# A minibinder for a SAP domain-containing protein

The target was a SAP domain-containing protein from Micrococcaceae.

Target sequence: MNATDIPERPWLSPALDGTEFARWYWTKNELVAFARQQGIRTGGGKAELAGRLMAFLDGTPIPAPVVRKRAGKQLAPPLS

Starting binder: QRLDRFYRRLRFILREFRRQFRRLPGEDLALLRQFRANVAGIARRNGVSFDEFFARLERGEFASFSRALREDLREFERDNPGQIAALERILRRQ

All structures and binding outcomes described here came from computation, and none was measured.

## Around target Y25 and K46

The first design changed I42F and D79Y in the starting binder, which served as the initial baseline. The variant was predicted to bind far more weakly. Binder I42 in helix 2 and D79 in helix 4 had both rested against target Y25, and D79 had also hydrogen-bonded to it and formed a salt bridge with target K46. No reliable pose emerged for the variant. Added aromatic rings may have crowded Y25, and tyrosine could not replace the lost negative charge.

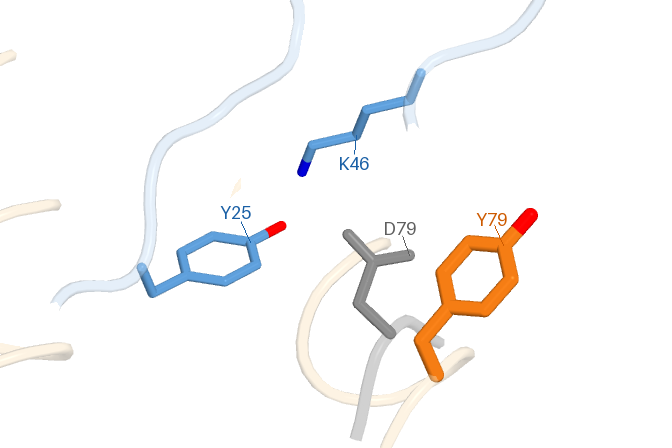
D79Y beside target Y25 and K46, with the variant laid onto the earlier pose; in the close-ups, old side chains are gray, new ones orange and target residues blue. Here and below, any dashes link polar atoms that lie close in one sampled model; the text goes by what most predictions agree on, which may be fewer bonds.

With F21Y and E75Q, the binder was expected to hold the target much less avidly. Binder position 21, in helix 1, touched target M1 either way. In helix 4, Q75 retained the contact with target T27 and the hydrogen bond to the K28 backbone, but exchanged the K46 salt bridge for hydrogen bonds to K46 and Y25. A neutral amide was plausibly a poorer partner for that lysine, although the change was not tested alone.

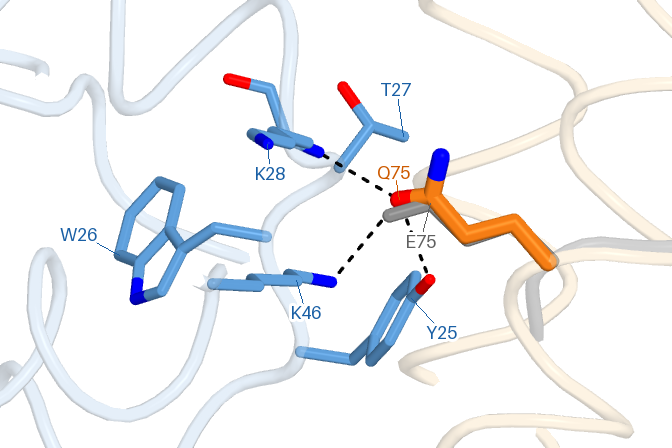
E75Q with target Y25, W26, T27, K28 and K46.

## Helix 2 along the target's loops

The variant carrying R33V, Q34E and A37Q was dropped, with much worse predicted binding. Binder V33 met target I6 instead of hydrogen-bonding to the D5 backbone, while E34 replaced a backbone hydrogen bond to target R23 with a salt bridge and touched W24. Q37 reached beyond target W24 to I6 and P7, bonding to the P7 backbone. Target I6 lost binder R36 and gained F21, which also met target N2. The new contacts did not explain the loss, though glutamine may have been too large for the alanine's place.

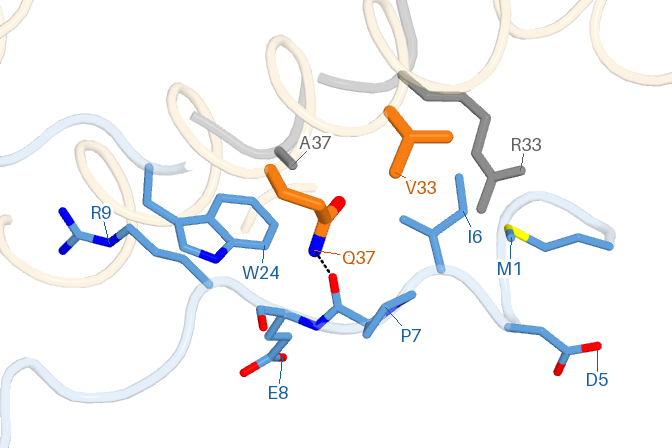
A37Q and R33V with target M1, D5, I6, P7, E8, R9 and W24.

In the computational screen, F21M, R45N and D79L together weakened binding. Binder M21 lay against target I6 rather than M1. N45 still touched target E30 and hydrogen-bonded to N29, but the arginine's salt bridge to E30 was gone. L79 merely touched target K46, giving up that salt bridge and the contacts with Y25, while binder E75 left target T27 and bonded to Y25. Placing a hydrocarbon where an acid had met a lysine was one likely cost.

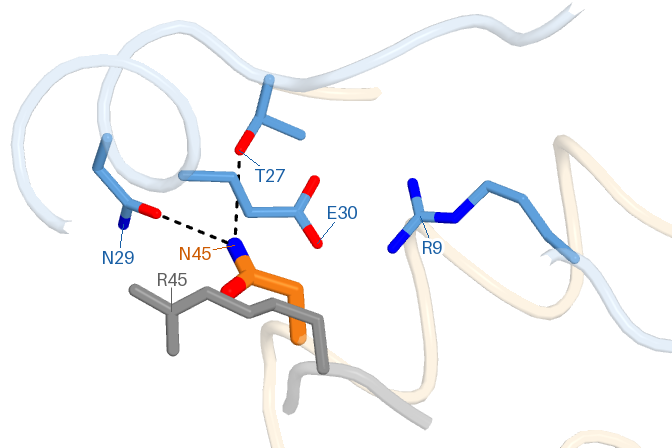
R45N with target R9, T27, N29 and E30.

Set against the baseline, the N38L and R44K variant had far weaker modelled binding. Binder N38 had lain against target Y25 and hydrogen-bonded to its backbone. R44 had formed a salt bridge with target E8, bonded to the R9 backbone and leaned on W11. The variant could not be placed with confidence. Leucine has no side-chain hydrogen-bonding group, and lysine lacks arginine's broad, flat tip, so either change could have mattered.

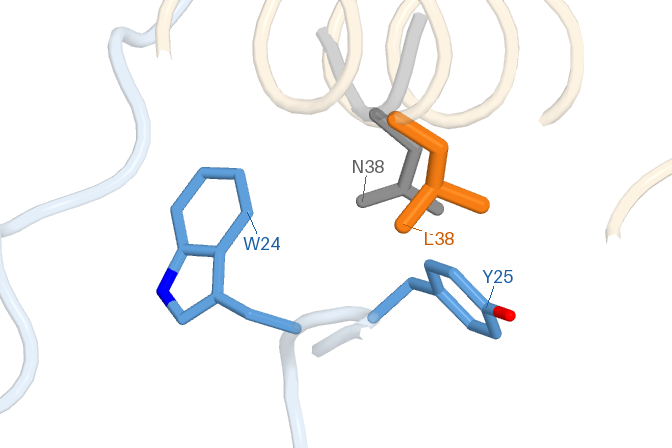
N38L near target W24 and Y25, with the variant laid onto the earlier pose.

With F21R and R45S, the binder was predicted to grip more avidly, and this design became the baseline. Binder R21 left target M1 and found no steady partner, while S45 replaced the salt bridge to target E30 with a hydrogen bond. Binder R44 lost its salt bridge to target E8, but new hydrogen bonds joined R44 to the target P10 backbone, the binder G41 backbone to target R9, and binder E75 to target Y25. A smaller, neutral residue at 45 may have let helix 2 settle beside the positive R9, though the credit could not be divided between the changes.

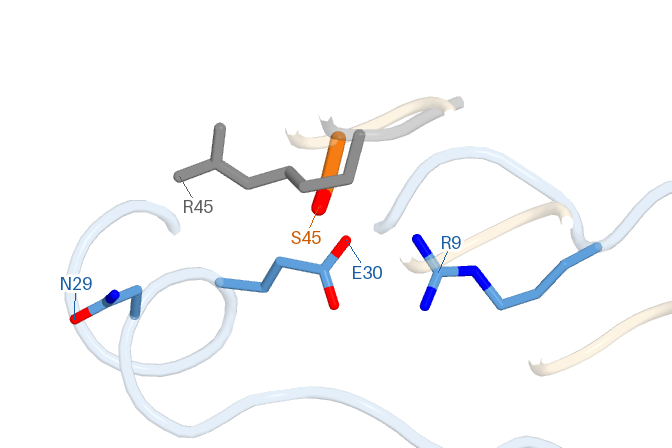
R45S with target R9, N29 and E30.

## The contacts around target residues 24–28 and 9–11

The D72T and E75F variant was discarded, its computed binding being far worse. Binder D72 had touched target T27, whereas T72 had no lasting contact. E75 had linked target Y25, T27, K28 and K46, but F75 lay against W24 and Y25 in a different pose altogether. The shift suggested that the glutamate's polar bonds had helped to position helix 4.

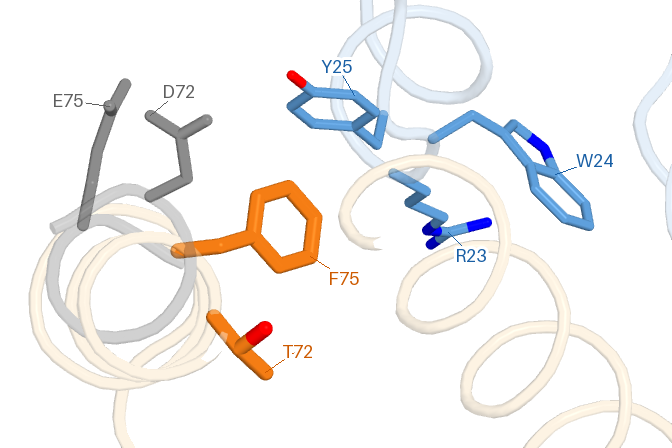
E75F and D72T with target R23, W24 and Y25, the old binder laid onto the new pose.

The combination of R21S, N38W and R44I was predicted to weaken binding greatly. No dependable pose was found. Binder R21 had no steady contact to lose, but tryptophan was probably too bulky for N38's place against target Y25, and isoleucine could not reproduce R44's hydrogen bonds to the target R9 and P10 backbone. Positions 38 and 44 had again changed together, so their separate importance remained unknown.

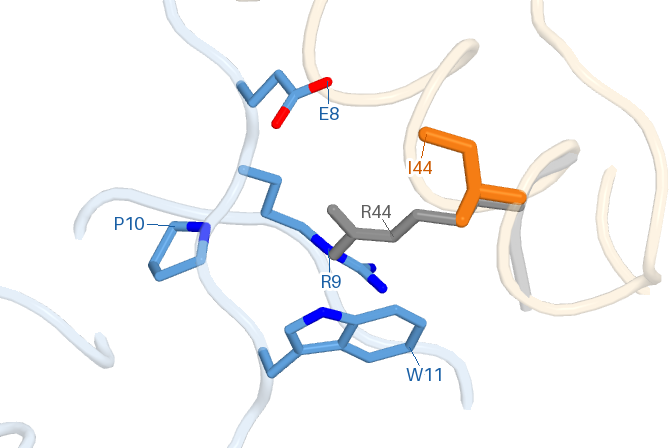
R44I near target E8, R9, P10 and W11, with the variant laid onto the earlier pose.

Compared with the baseline, the R33Y and D79T variant was modelled as a much weaker binder. Binder Y33 touched target I6 and P7 without the arginine's bond to the D5 backbone. T79 only grazed target Y25, losing both its hydrogen bond and the K46 salt bridge. The hydrogen bonds from binder G41, S45 and E75 to target R9, E30 and Y25, respectively, also disappeared. Loss of the acid at 79 may have loosened the wider interface.

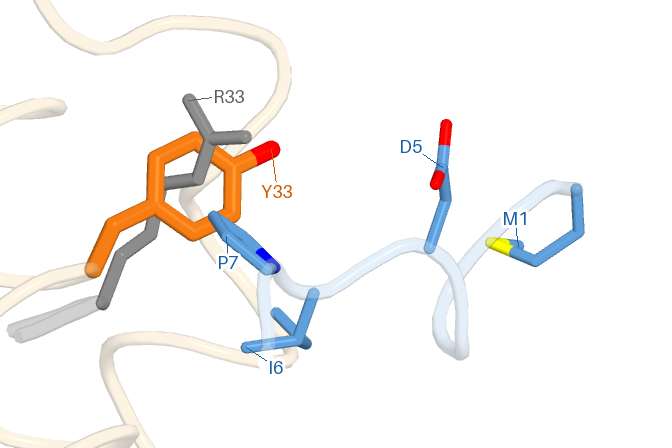
R33Y with target M1, D5, I6 and P7.

With D72S and D79E, the expected hold on the target was weaker. Binder S72 scarcely reached target T27, while E79 preserved both the Y25 hydrogen bond and the K46 salt bridge. Keeping those bonds was not enough: the diminished T27 contact or the fit of the longer acid could have been responsible.

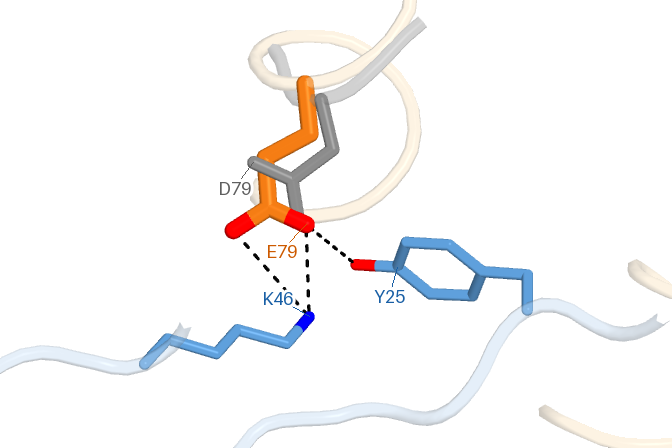
D79E with target Y25 and K46.

The R22Q and S45T variant brought no real gain or loss in predicted binding, and the baseline stood. Binder position 22 had no steady target partner in either form. T45 kept serine's hydrogen bond to target E30 and added one to R9. The site appeared to accept either small hydroxyl side chain, with no evident reward for the extra bond.

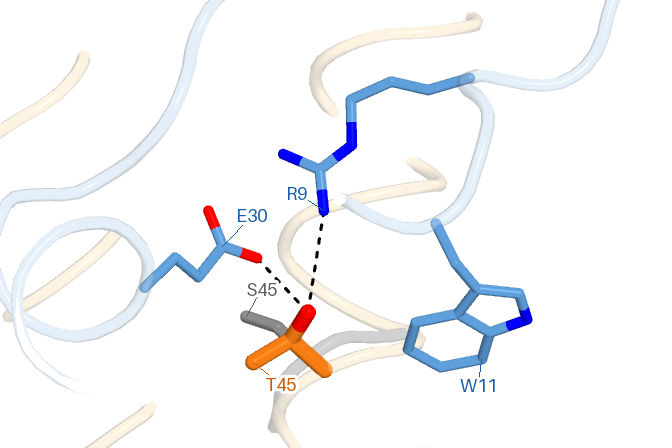
S45T with target R9, W11 and E30.

## Facing the target's N-terminal stretch

In the screen, R21Y with A37F was computed to weaken binding sharply. Binder Y21, like the arginine, made no persistent contact. Where A37 had touched only target W24, F37 also met I6, P7 and E8, and binder R33 lost its bond to the target D5 backbone. The ring may have wedged into a space better suited to a methyl group.

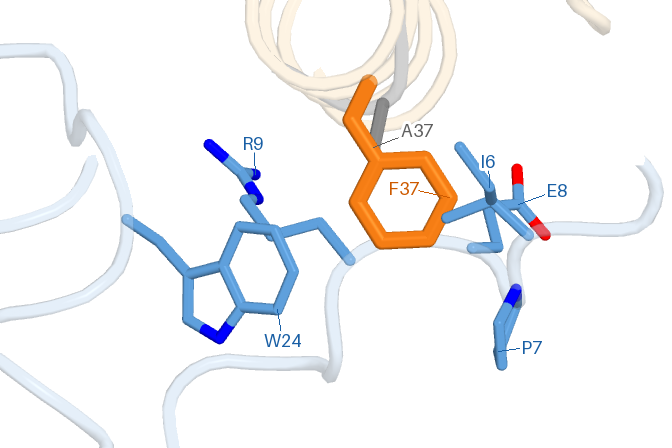
A37F with target I6, P7, E8, R9 and W24.

Relative to the baseline, the R21Y and N80P variant had weaker predicted binding. This time binder Y21 reached target A3. P80, in the loop after helix 4, lost the asparagine's faint contact with target Y25. Binder R44 regained its salt bridge to target E8, but neighbouring D79 and P80 now offered Y25 no hydrogen bond, D79 having lost its own. Proline may have distorted the end of the helix.

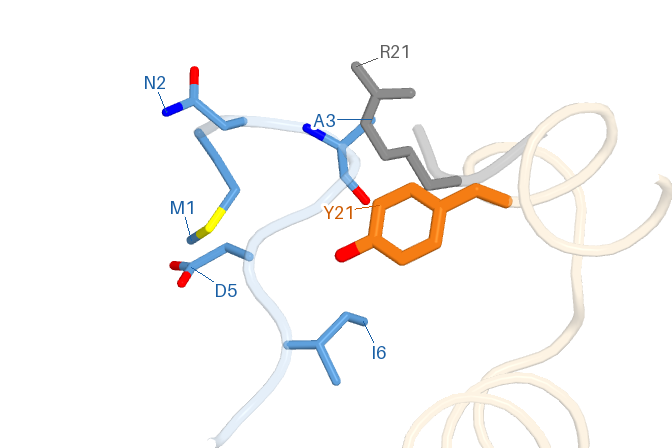
R21Y with target M1, N2, A3, D5 and I6.

## Between helices 2 and 4

With L29Q, I42V and D79E, the binder was expected to bind less avidly. Binder position 29 still lacked a steady partner, V42 retained the contacts with target Y25 and T27, and E79 retained the bonds to Y25 and K46. However, binder R33, G41 and S45 lost their hydrogen bonds to target D5, R9 and E30. D79E had now appeared in two poorer designs, suggesting, without isolating, a preference for the shorter aspartate.

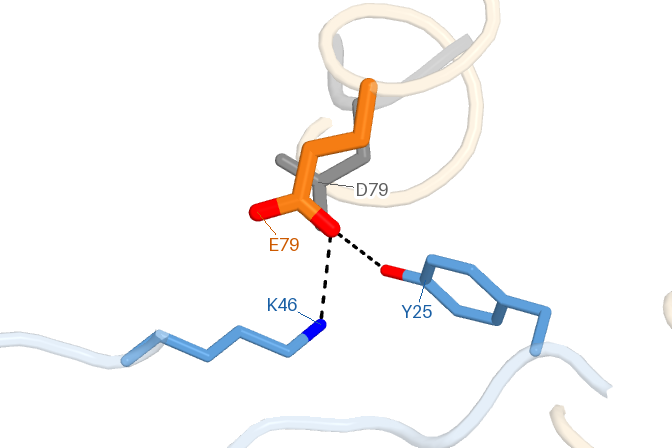
D79E with target Y25 and K46.

The variant with Q1S, I42V and L73F was kept as the new baseline, with better predicted binding. Binder V42 touched target Y25 and T27 just as isoleucine had, and neither position 1 nor 73 contacted the target steadily before or after. The G41 and S45 hydrogen bonds were lost here too, so the contacts did not explain the gain. F73 might have improved the binder's internal packing in helix 4.

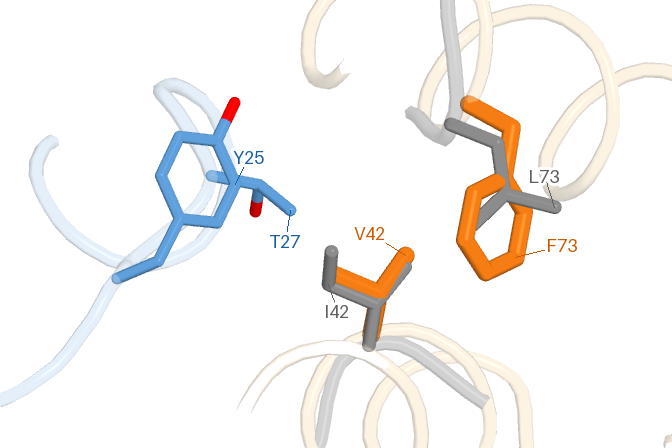
I42V and L73F with target Y25 and T27.

## Beside target I6, P7 and W24

The pair R33A and Q34T was predicted to strengthen binding and was carried into the baseline. Binder A33 still touched target P7, and T34 still touched W24, but their predecessors' hydrogen bonds to the target D5 and R23 backbone were gone. The bond from the binder G41 backbone to target R9 returned. Shorter side chains may have kept the useful nonpolar contacts at less cost in lost flexibility.

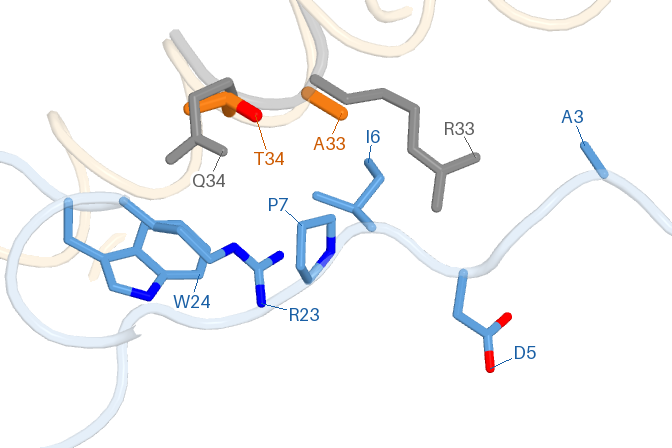
R33A and Q34T with target A3, D5, I6, P7, R23 and W24.

The R21Q and A30R variant and the baseline were modelled to bind about equally, so neither change was adopted. Binder R21 had by now settled against target I6, whereas Q21 touched A3. Position 30 had no steady contact as alanine or arginine. This edge of the interface seemed tolerant of such polar substitutions.

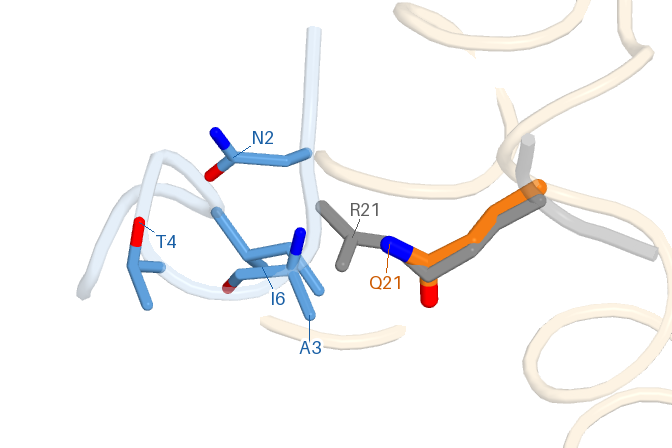
R21Q with target N2, A3, T4 and I6.

With F17L, A37F and F76M, the binder was predicted to bind far less avidly and was set aside. Binder L17 lost the phenylalanine's contact with target I6, as did R21 and R36 their own, while L29 met target A3. F37 touched target E8 and W24, as alanine had, and M76 kept both the contact and the backbone hydrogen bond with target Y25. The uncovering of I6 could have reflected the smaller residue at 17, the bulk at 37, or both.

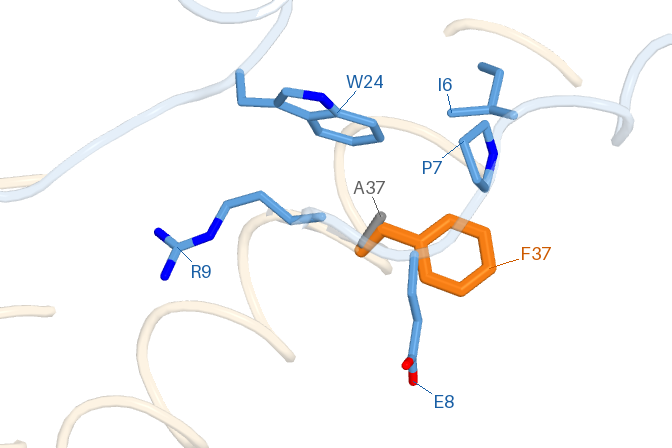
A37F with target I6, P7, E8, R9 and W24.

## The assembled interface

The best design carried Q1S, F21R, R33A, Q34T, I42V, R45S and L73F. Its predicted binding was far better than that of the starting binder, and its interface was modelled with confidence.

Final binder: SRLDRFYRRLRFILREFRRQRRRLPGEDLALLATFRANVAGVARSNGVSFDEFFARLERGEFASFSRALREDFREFERDNPGQIAALERILRRQ

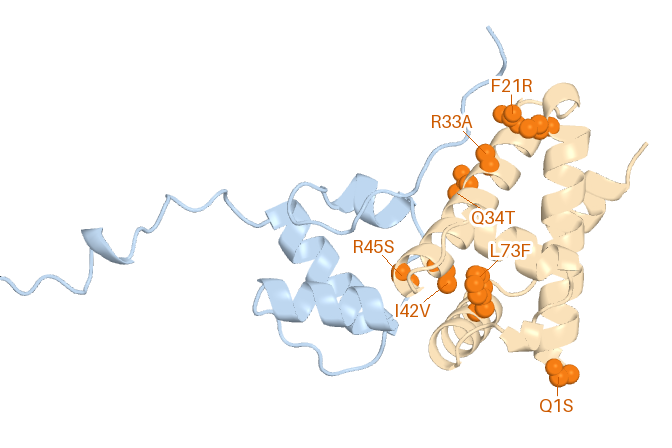
The final complex, with the target pale blue, the binder pale orange and side chains that differ from the start as orange spheres.

Because changes came in groups, the preferences at individual positions remained inferences. The predictions favored surrounding target Y25 with binder N38, V42 and F76, together with the acids E75 and D79, which hydrogen-bonded to it and paired with target K46. Binder D72 rested on target T27, R44 bonded to the target R9–P10 backbone beside W11, and F17, R21 and R36 covered target I6.

Along helix 2, the predictions favored compact side chains: alanine at 33 and 37, threonine at 34, and serine or threonine at 45, facing target E30. They disfavored designs that removed the charge at 75 or 79, lengthened D79, replaced N38 and R44, put proline at 80 or enlarged A37, even when the larger residue touched more of the target.